Designing a nanobody against a fungal inhibitor I9 domain

A phenylalanine on a loop, with an isoleucine and two tyrosines on nearby strands, is the landmark of this site on the inhibitor I9 domain-containing protein from Tulasnella calospora. The binder is a nanobody, numbered sequentially along its chain. All structures and outcomes here are computed, and none has been measured.

Target: MSTTGTPTAPRGDGSANYIVVFKTNATQDEISSFIRGVKDQGATVNHTYTNAFKGFSAMMKPAHMRSLREHNIIEYIEPDQIVTISPANPTPQAAEPQK

Starting nanobody: QVQLVESGGGSVQAGGSLRLSCAASGYTSSIFLMAWFRQAPGKGDERVAVILRRGGRTNYADSVKGRFTISQDNAKNTVYLQMNSLKPEDTALYYCASGRFRGGELQYPNWGQGTQVTVSS

Backbone model:
Amino acid sequence: MSTTGTPTAPRGDGSANYIVVFKTNATQDEISSFIRGVKDQGATVNHTYTNAFKGFSAMMKPAHMRSLREHNIIEYIEPDQIVTISPANPTPQAAEPQK
Amino acid sequence: QVQLVESGGGSVQAGGSLRLSCAASGYTSSIFLMAWFRQAPGKGDERVAVILRRGGRTNYADSVKGRFTISQDNAKNTVYLQMNSLKPEDTALYYCASGRFRGGELQYPNWGQGTQVTVSS
């Protein structure tokens, strides 16, 4: 019976990749300091975005994400995942993304 | 899959205006942002305008800032590009693309076929 007898300390368990969008008025200094702080708090920053919008992606726990979402330079945070539902919805099993 | 269909291109004289439309259909819930690109003869692709579906944040290339306005009607899954004060250098094939994130990377998996804009002096 190998239920959860030796729980691996799941470093990614509950962690997910999030896309963080900064407000338009966030300065580069504020953004750099914010990202540094996010890394110091244990998130893994994957990408930074400066072209289409100012933001970054990072792996973090939901509680960490929720605390960041309330910061005054953050416009919003969304999970990095494909939303599968469409109103006109073709739902053929073979066409729905499995990845 | 997302299908994108542009309309509204045409010929105008310098100083004129055009409004482009891009209607999205299919798996539109996957779209994070919509963008207008243009390809002029002898130049690479230029992303001229972007709109994020959530919150409606926009961004513009410097070459069009102040003259072009991107907007969206999410109930119709349609984005628009209002182009004012057109110049001959705005002559290009304009096409829309849908953007999404996968593993933190912004990708443009779907593109329209484009609509030609020609501005004569």

That phenylalanine is the target's Phe53, and its companions are Ile19, Tyr49 and Tyr76. The starting binder covers this patch with Phe32 from CDR1, Leu52 from CDR2 and Phe101 from CDR3. Around it, the binder's Arg54 and Arg57 form salt bridges with the target's Glu78 and Glu75, and the backbone of its Gly103 and Gly104 hydrogen bonds to the target's Asp80. Mutations are always in the binder, and each design is made from the running best and compared with it.

The first design combines Gly26Ile in CDR1 with Gly103Ala in CDR3, and predicted binding is essentially unchanged. Position 26 has no lasting target contact either way, and Ala103 keeps the backbone hydrogen bond to Asp80, so a methyl group seems to fit. The binder shifts, its Ser29 reaching the target's Gln81 and its Arg53 pairing with Glu78, without net benefit. The starting nanobody remains the running best.

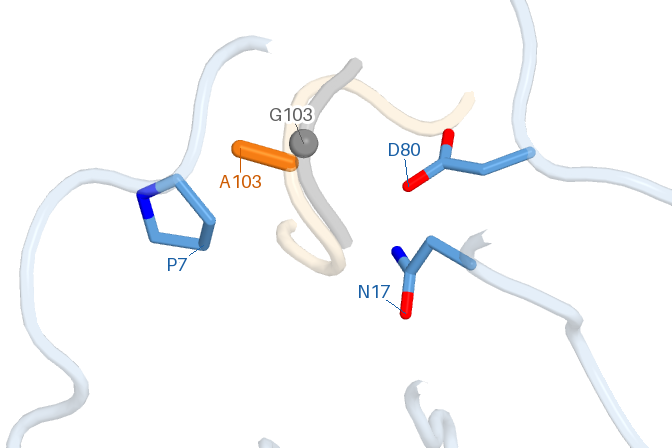
Gly103Ala near target Asn17 and Asp80, with the old binder laid onto the new pose; in close-ups the old side chain is gray, the new one orange and target residues blue. Dashes in these pictures mark polar contacts in a single prediction; the discussion ignores those that don't recur across predictions.

Phe32Ile with Phe101Trp is predicted to be damaging. Both phenylalanines pack against the target's Ile19 and Phe53, and the variant cannot be placed with confidence. Shrinking one side chain while enlarging the other may spoil the fit to this shared surface. Neither is kept.

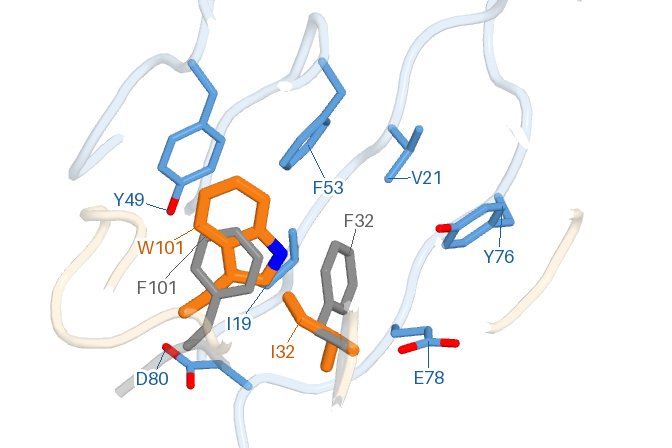
Phe32Ile and Phe101Trp laid onto the earlier pose, near target Ile19, Tyr49, Phe53 and Tyr76.

With Tyr27Pro and Leu33Phe, both in CDR1, the modelled interface deteriorates. Tyr27 has no steady contact and Leu33 only grazes the target's Ala52, so lost contacts hardly explain why no reliable pose emerges. Proline or the bulkier ring might distort the loop carrying Phe32. Both are dropped.

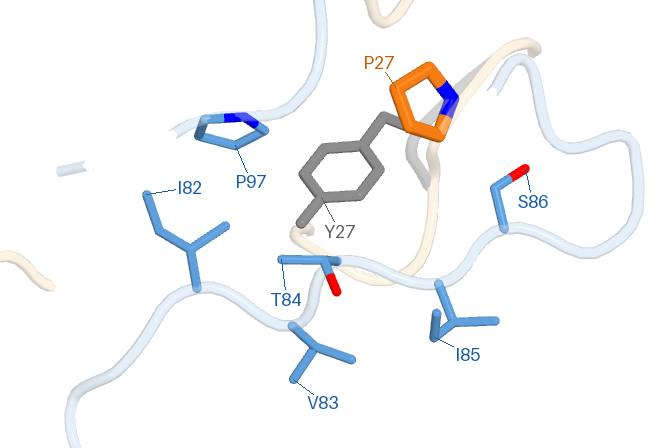
Tyr27Pro laid onto the earlier pose, with target Ile82 through Ser86 and Pro97.

Thr58Leu in CDR2 plus Phe101Ile in CDR3 gives a predicted gain. Position 58 stays out of steady contact, while Ile101 packs on the same target residues as the phenylalanine: Ile19, Tyr49 and Phe53. An aromatic ring is evidently dispensable here, and a compact branched side chain may fit better, though the contacts do not reveal which mutation helps. This becomes the running best.

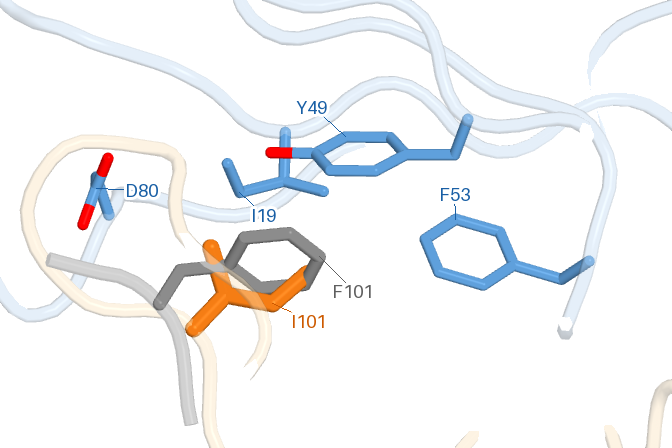
Phe101Ile with target Ile19, Tyr49, Phe53 and Asp80.

Leu33Thr together with Gly103Thr sharply reduces predicted binding. In the running best, Leu33 rests on the target's Phe53 and Gly103 hydrogen bonds to Asp80; the variant has no dependable pose. Threonine offers less hydrophobic surface at 33, and its branch may strain a turn that accepted alanine at 103. Both are discarded.

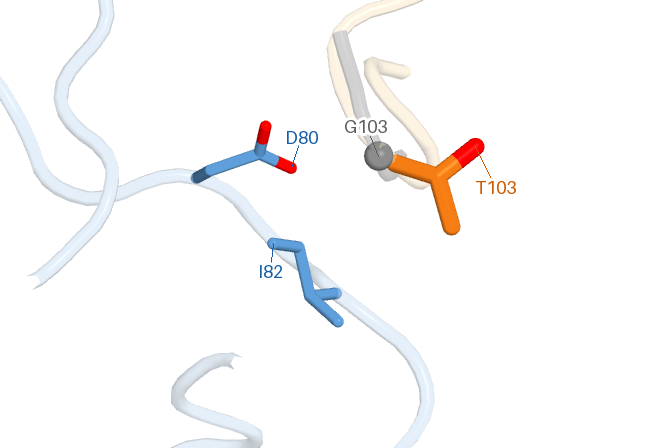
Gly103Thr laid onto the earlier pose, beside target Asp80 and Ile82.

Gly55Arg and Arg57Thr, which move an arginine along CDR2, are predicted to be advantageous. Gly55 only brushed the target's Glu75 and Tyr76, whereas Arg55 hydrogen bonds to the Glu75 backbone and lies against the Tyr76 ring. Thr57 gives up the old arginine's hydrogen bond to the target's Phe22 backbone and its packing on Thr24. The binder's Leu106 also gains packing on Tyr49. The exchange suggests that a long side chain is better placed at 55, and the pair enters the running best.

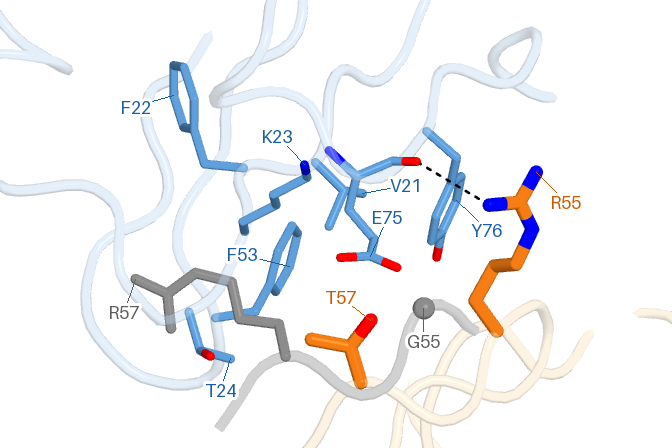
Gly55Arg and Arg57Thr with target Phe22, Thr24, Glu75 and Tyr76.

Combining Arg54Gly, Asn59Leu and Leu106Tyr brings a large predicted loss. Glycine cannot reproduce Arg54's salt bridge to Glu78 or its packing on Tyr76. Leucine lacks the amide with which Asn59 bonds to the backbone of the target's Asn51 and Ala52, and tyrosine adds bulk against Tyr49. Any of these could explain the lack of a credible pose, and none is retained.

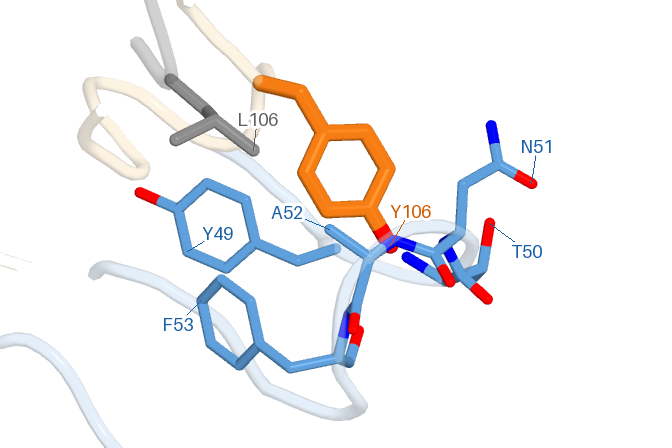
Leu106Tyr laid onto the earlier pose, with target Tyr49 through Phe53.

Phe32His with Glu105Leu is predicted to be severely damaging. Phe32 packs on the target's Ile19, Phe53 and Glu78, while Glu105 in CDR3 merely skims His47, Tyr49 and Gln98. The variant's placement is uncertain, but a smaller, polar ring on the hydrophobic patch is the likelier cause. The running best stands.

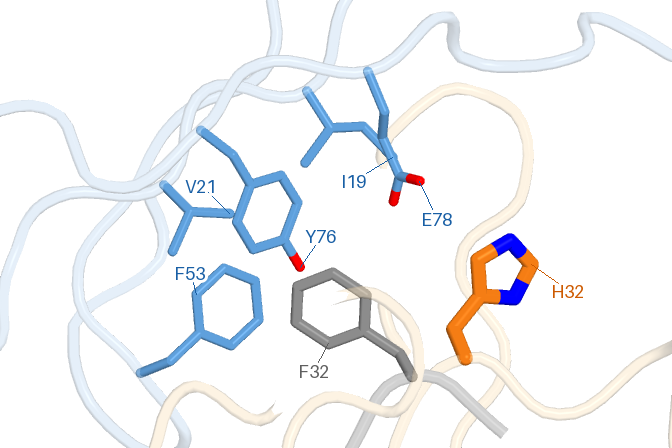
Phe32His with target Ile19, Val21, Phe53, Tyr76 and Glu78.

Under Arg55Ile, Asn59Ser and Gly104Arg, the modelled interface deteriorates badly, and no trustworthy pose remains. Isoleucine cannot make Arg55's side-chain hydrogen bond, and serine may be too short to replace Asn59. Gly104 brings its backbone up to the target's Tyr49 and Asp80, where an arginine may not fit despite the nearby negative charge. The set is rejected.

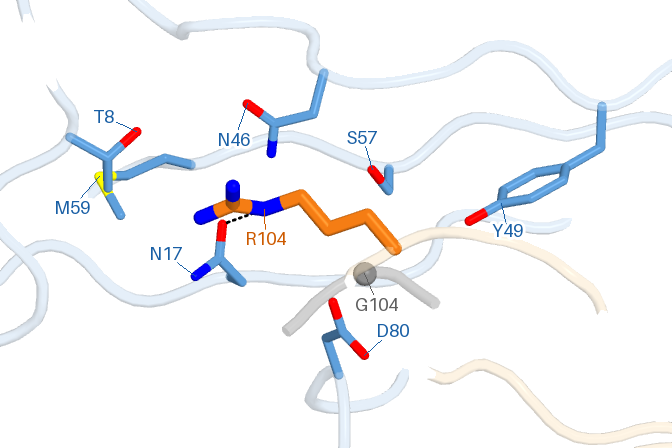
Gly104Arg with target Asn17, Tyr49, Ser57 and Asp80.

Predicted binding is also greatly reduced by Phe32Ser with Leu106Tyr. Serine removes the ring covering the target's Ile19 and Phe53, tyrosine replaces the leucine on Tyr49, and the binder finds no convincing position. Both sites have featured in earlier losses, so the blame cannot be assigned. Neither mutation stays.

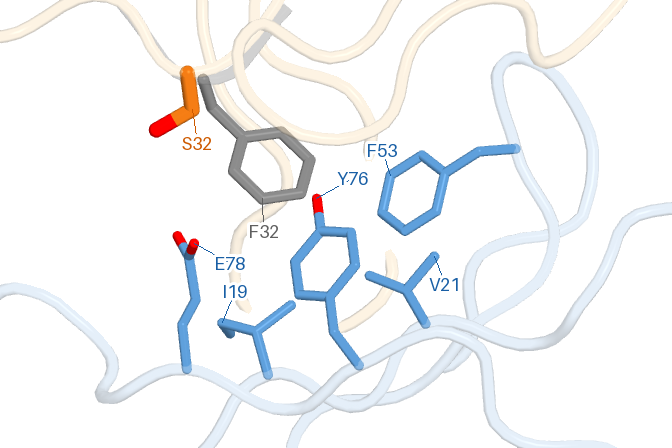
Phe32Ser laid onto the earlier pose, near target Ile19, Phe53 and Glu78.

Phe32Tyr and Arg55Tyr produce a steep predicted loss. In a shifted pose, Tyr32 hydrogen bonds to the target's Tyr76 and Glu78 and still packs on Phe53, but leaves Ile19. Tyr55 keeps Tyr76 packing without the bond to the Glu75 backbone, and the binder's Arg54 comes off Tyr76. New hydrogen bonds apparently fail to repay what is displaced, and the design is set aside.

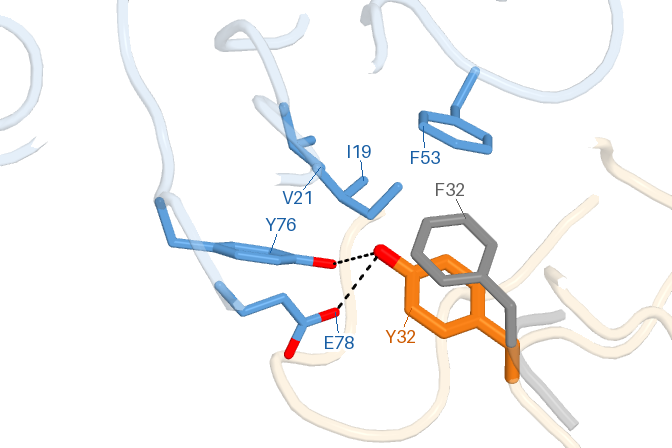
Phe32Tyr with target Ile19, Phe53, Tyr76 and Glu78.

Phe32Trp, Arg102Tyr and Leu106Trp together are predicted to be very damaging. Arg102 only lightly meets the target's Asp80, but the tryptophans replace residues already packed against Ile19, Phe53 and Tyr49. Crowding is plausible, although there is no reliable pose to confirm it. The running best is unchanged.

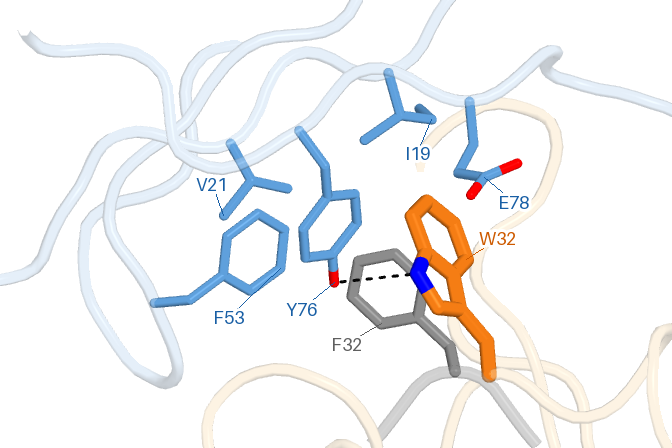
Phe32Trp with target Ile19, Val21, Phe53 and Tyr76.

Gln107Leu and Tyr108Phe in CDR3 reduce predicted binding substantially. The original residues only graze the target's Gln98 and Ala52; afterwards Leu107 has no steady partner and Phe108 brushes Glu96. As the pose moves, the binder's Leu106 reaches Phe53 and its framework Arg47 loses packing on Asn51. The removed polar groups might support the loop's shape. Both mutations are left behind.

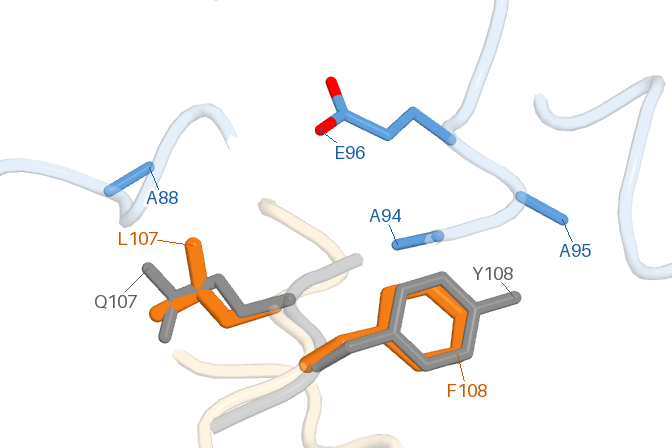
Gln107Leu and Tyr108Phe near target Ala94, Ala95 and Glu96, with the old binder laid onto the new pose.

Val50Phe in CDR2, paired with Tyr108Phe, makes the modelled interface deteriorate heavily. Phe50 packs on the target's Ala52 as valine did, and Phe108 has no lasting contact. The binder shifts, its Leu58 backbone bonding to Thr24 while Arg47 loses packing on Ala52. Both designs with Phe108 loosen Arg47's contact with this target loop, which casts suspicion on the missing hydroxyl without isolating it. The pair is not adopted.

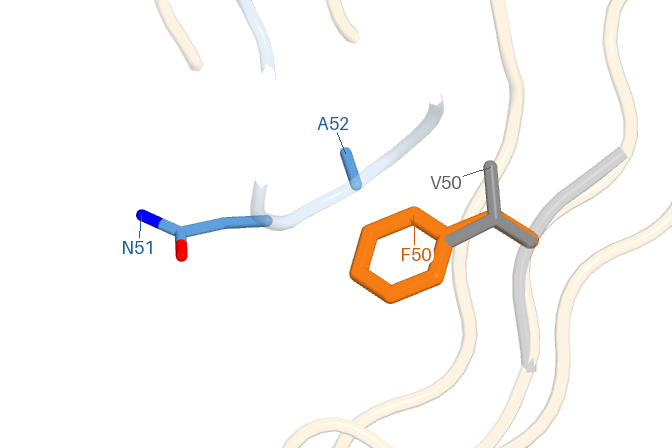
Val50Phe beside target Asn51 and Ala52, with the old binder laid onto the new pose.

With Tyr27Met, Gly99Ala and Glu105Leu, predicted binding is improved. Positions 27 and 99 make no steady contact before or after. Leu105 still skims the target's His47 and Tyr49 and now brushes Gln93, Ala94 and Ala95. Elsewhere, the binder's Arg55 gains packing on Glu75 and its Tyr108 on Pro97. The benefit may be indirect, through loop shape, and Leu105's presence here points further to histidine in the earlier Phe32His loss. All three join the running best.

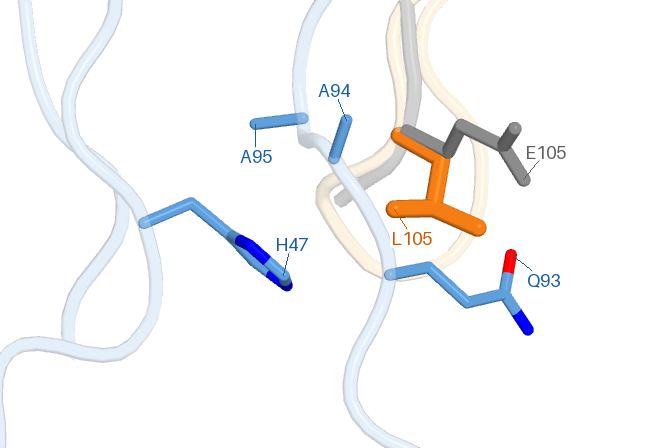
Glu105Leu with target His47, Gln93, Ala94 and Ala95, the old binder laid onto the new pose.

Arg54Met, Ile101Leu and Arg102Tyr cause a major predicted loss. Met54 still packs on the target's Tyr76 but cannot form the Glu78 salt bridge, and Leu101 keeps Ile19 and Tyr49 but loses Phe53. Tyr102 picks up Val83 in a shifted pose, while both CDR3 glycines lose their bonds to Asp80 and Tyr108 leaves Pro97. Packing alone seems a poor substitute for those polar anchors, so none is carried forward.

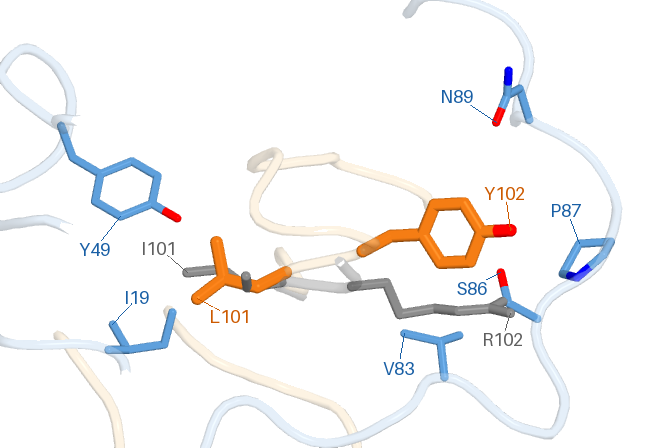
Ile101Leu and Arg102Tyr with target Ile19, Tyr49 and Val83, the old binder laid onto the new pose.

The overall best carries Tyr27Met, Gly55Arg, Arg57Thr, Thr58Leu, Gly99Ala, Phe101Ile and Glu105Leu. Its predicted binding is much improved over the start, though the modelled interface is only moderately confident.

Final nanobody: QVQLVESGGGSVQAGGSLRLSCAASGMTSSIFLMAWFRQAPGKGDERVAVILRRRGTLNYADSVKGRFTISQDNAKNTVYLQMNSLKPEDTALYYCASARIRGGLLQYPNWGQGTQVTVSS

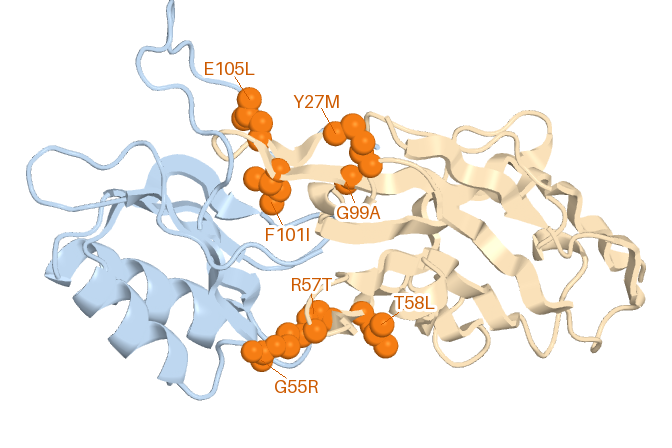
The whole final complex, with the target pale blue, the binder pale orange and side chains that differ from the start as orange spheres.

For this target, the predictions favor closely fitted hydrophobic side chains over Ile19, Val21, Tyr49 and Phe53, supplied by the binder's Phe32, Leu33, Leu52 and Ile101. At the rim, they favor binder Arg54 against the target's Glu78, Arg55 along Glu75 and Tyr76, and Arg47 and Asn59 hydrogen bonding to the Asn51 and Ala52 loop. The CDR3 backbone should stay close to Asp80, with glycine or alanine at 103 and glycine at 104.

The predictions disfavor replacing the binder's Phe32, removing the charge at 54, putting large aromatics at 106 and stripping the hydroxyl from Tyr108. Every such change came with other mutations, so these are patterns across designs, and no single substitution is proven responsible.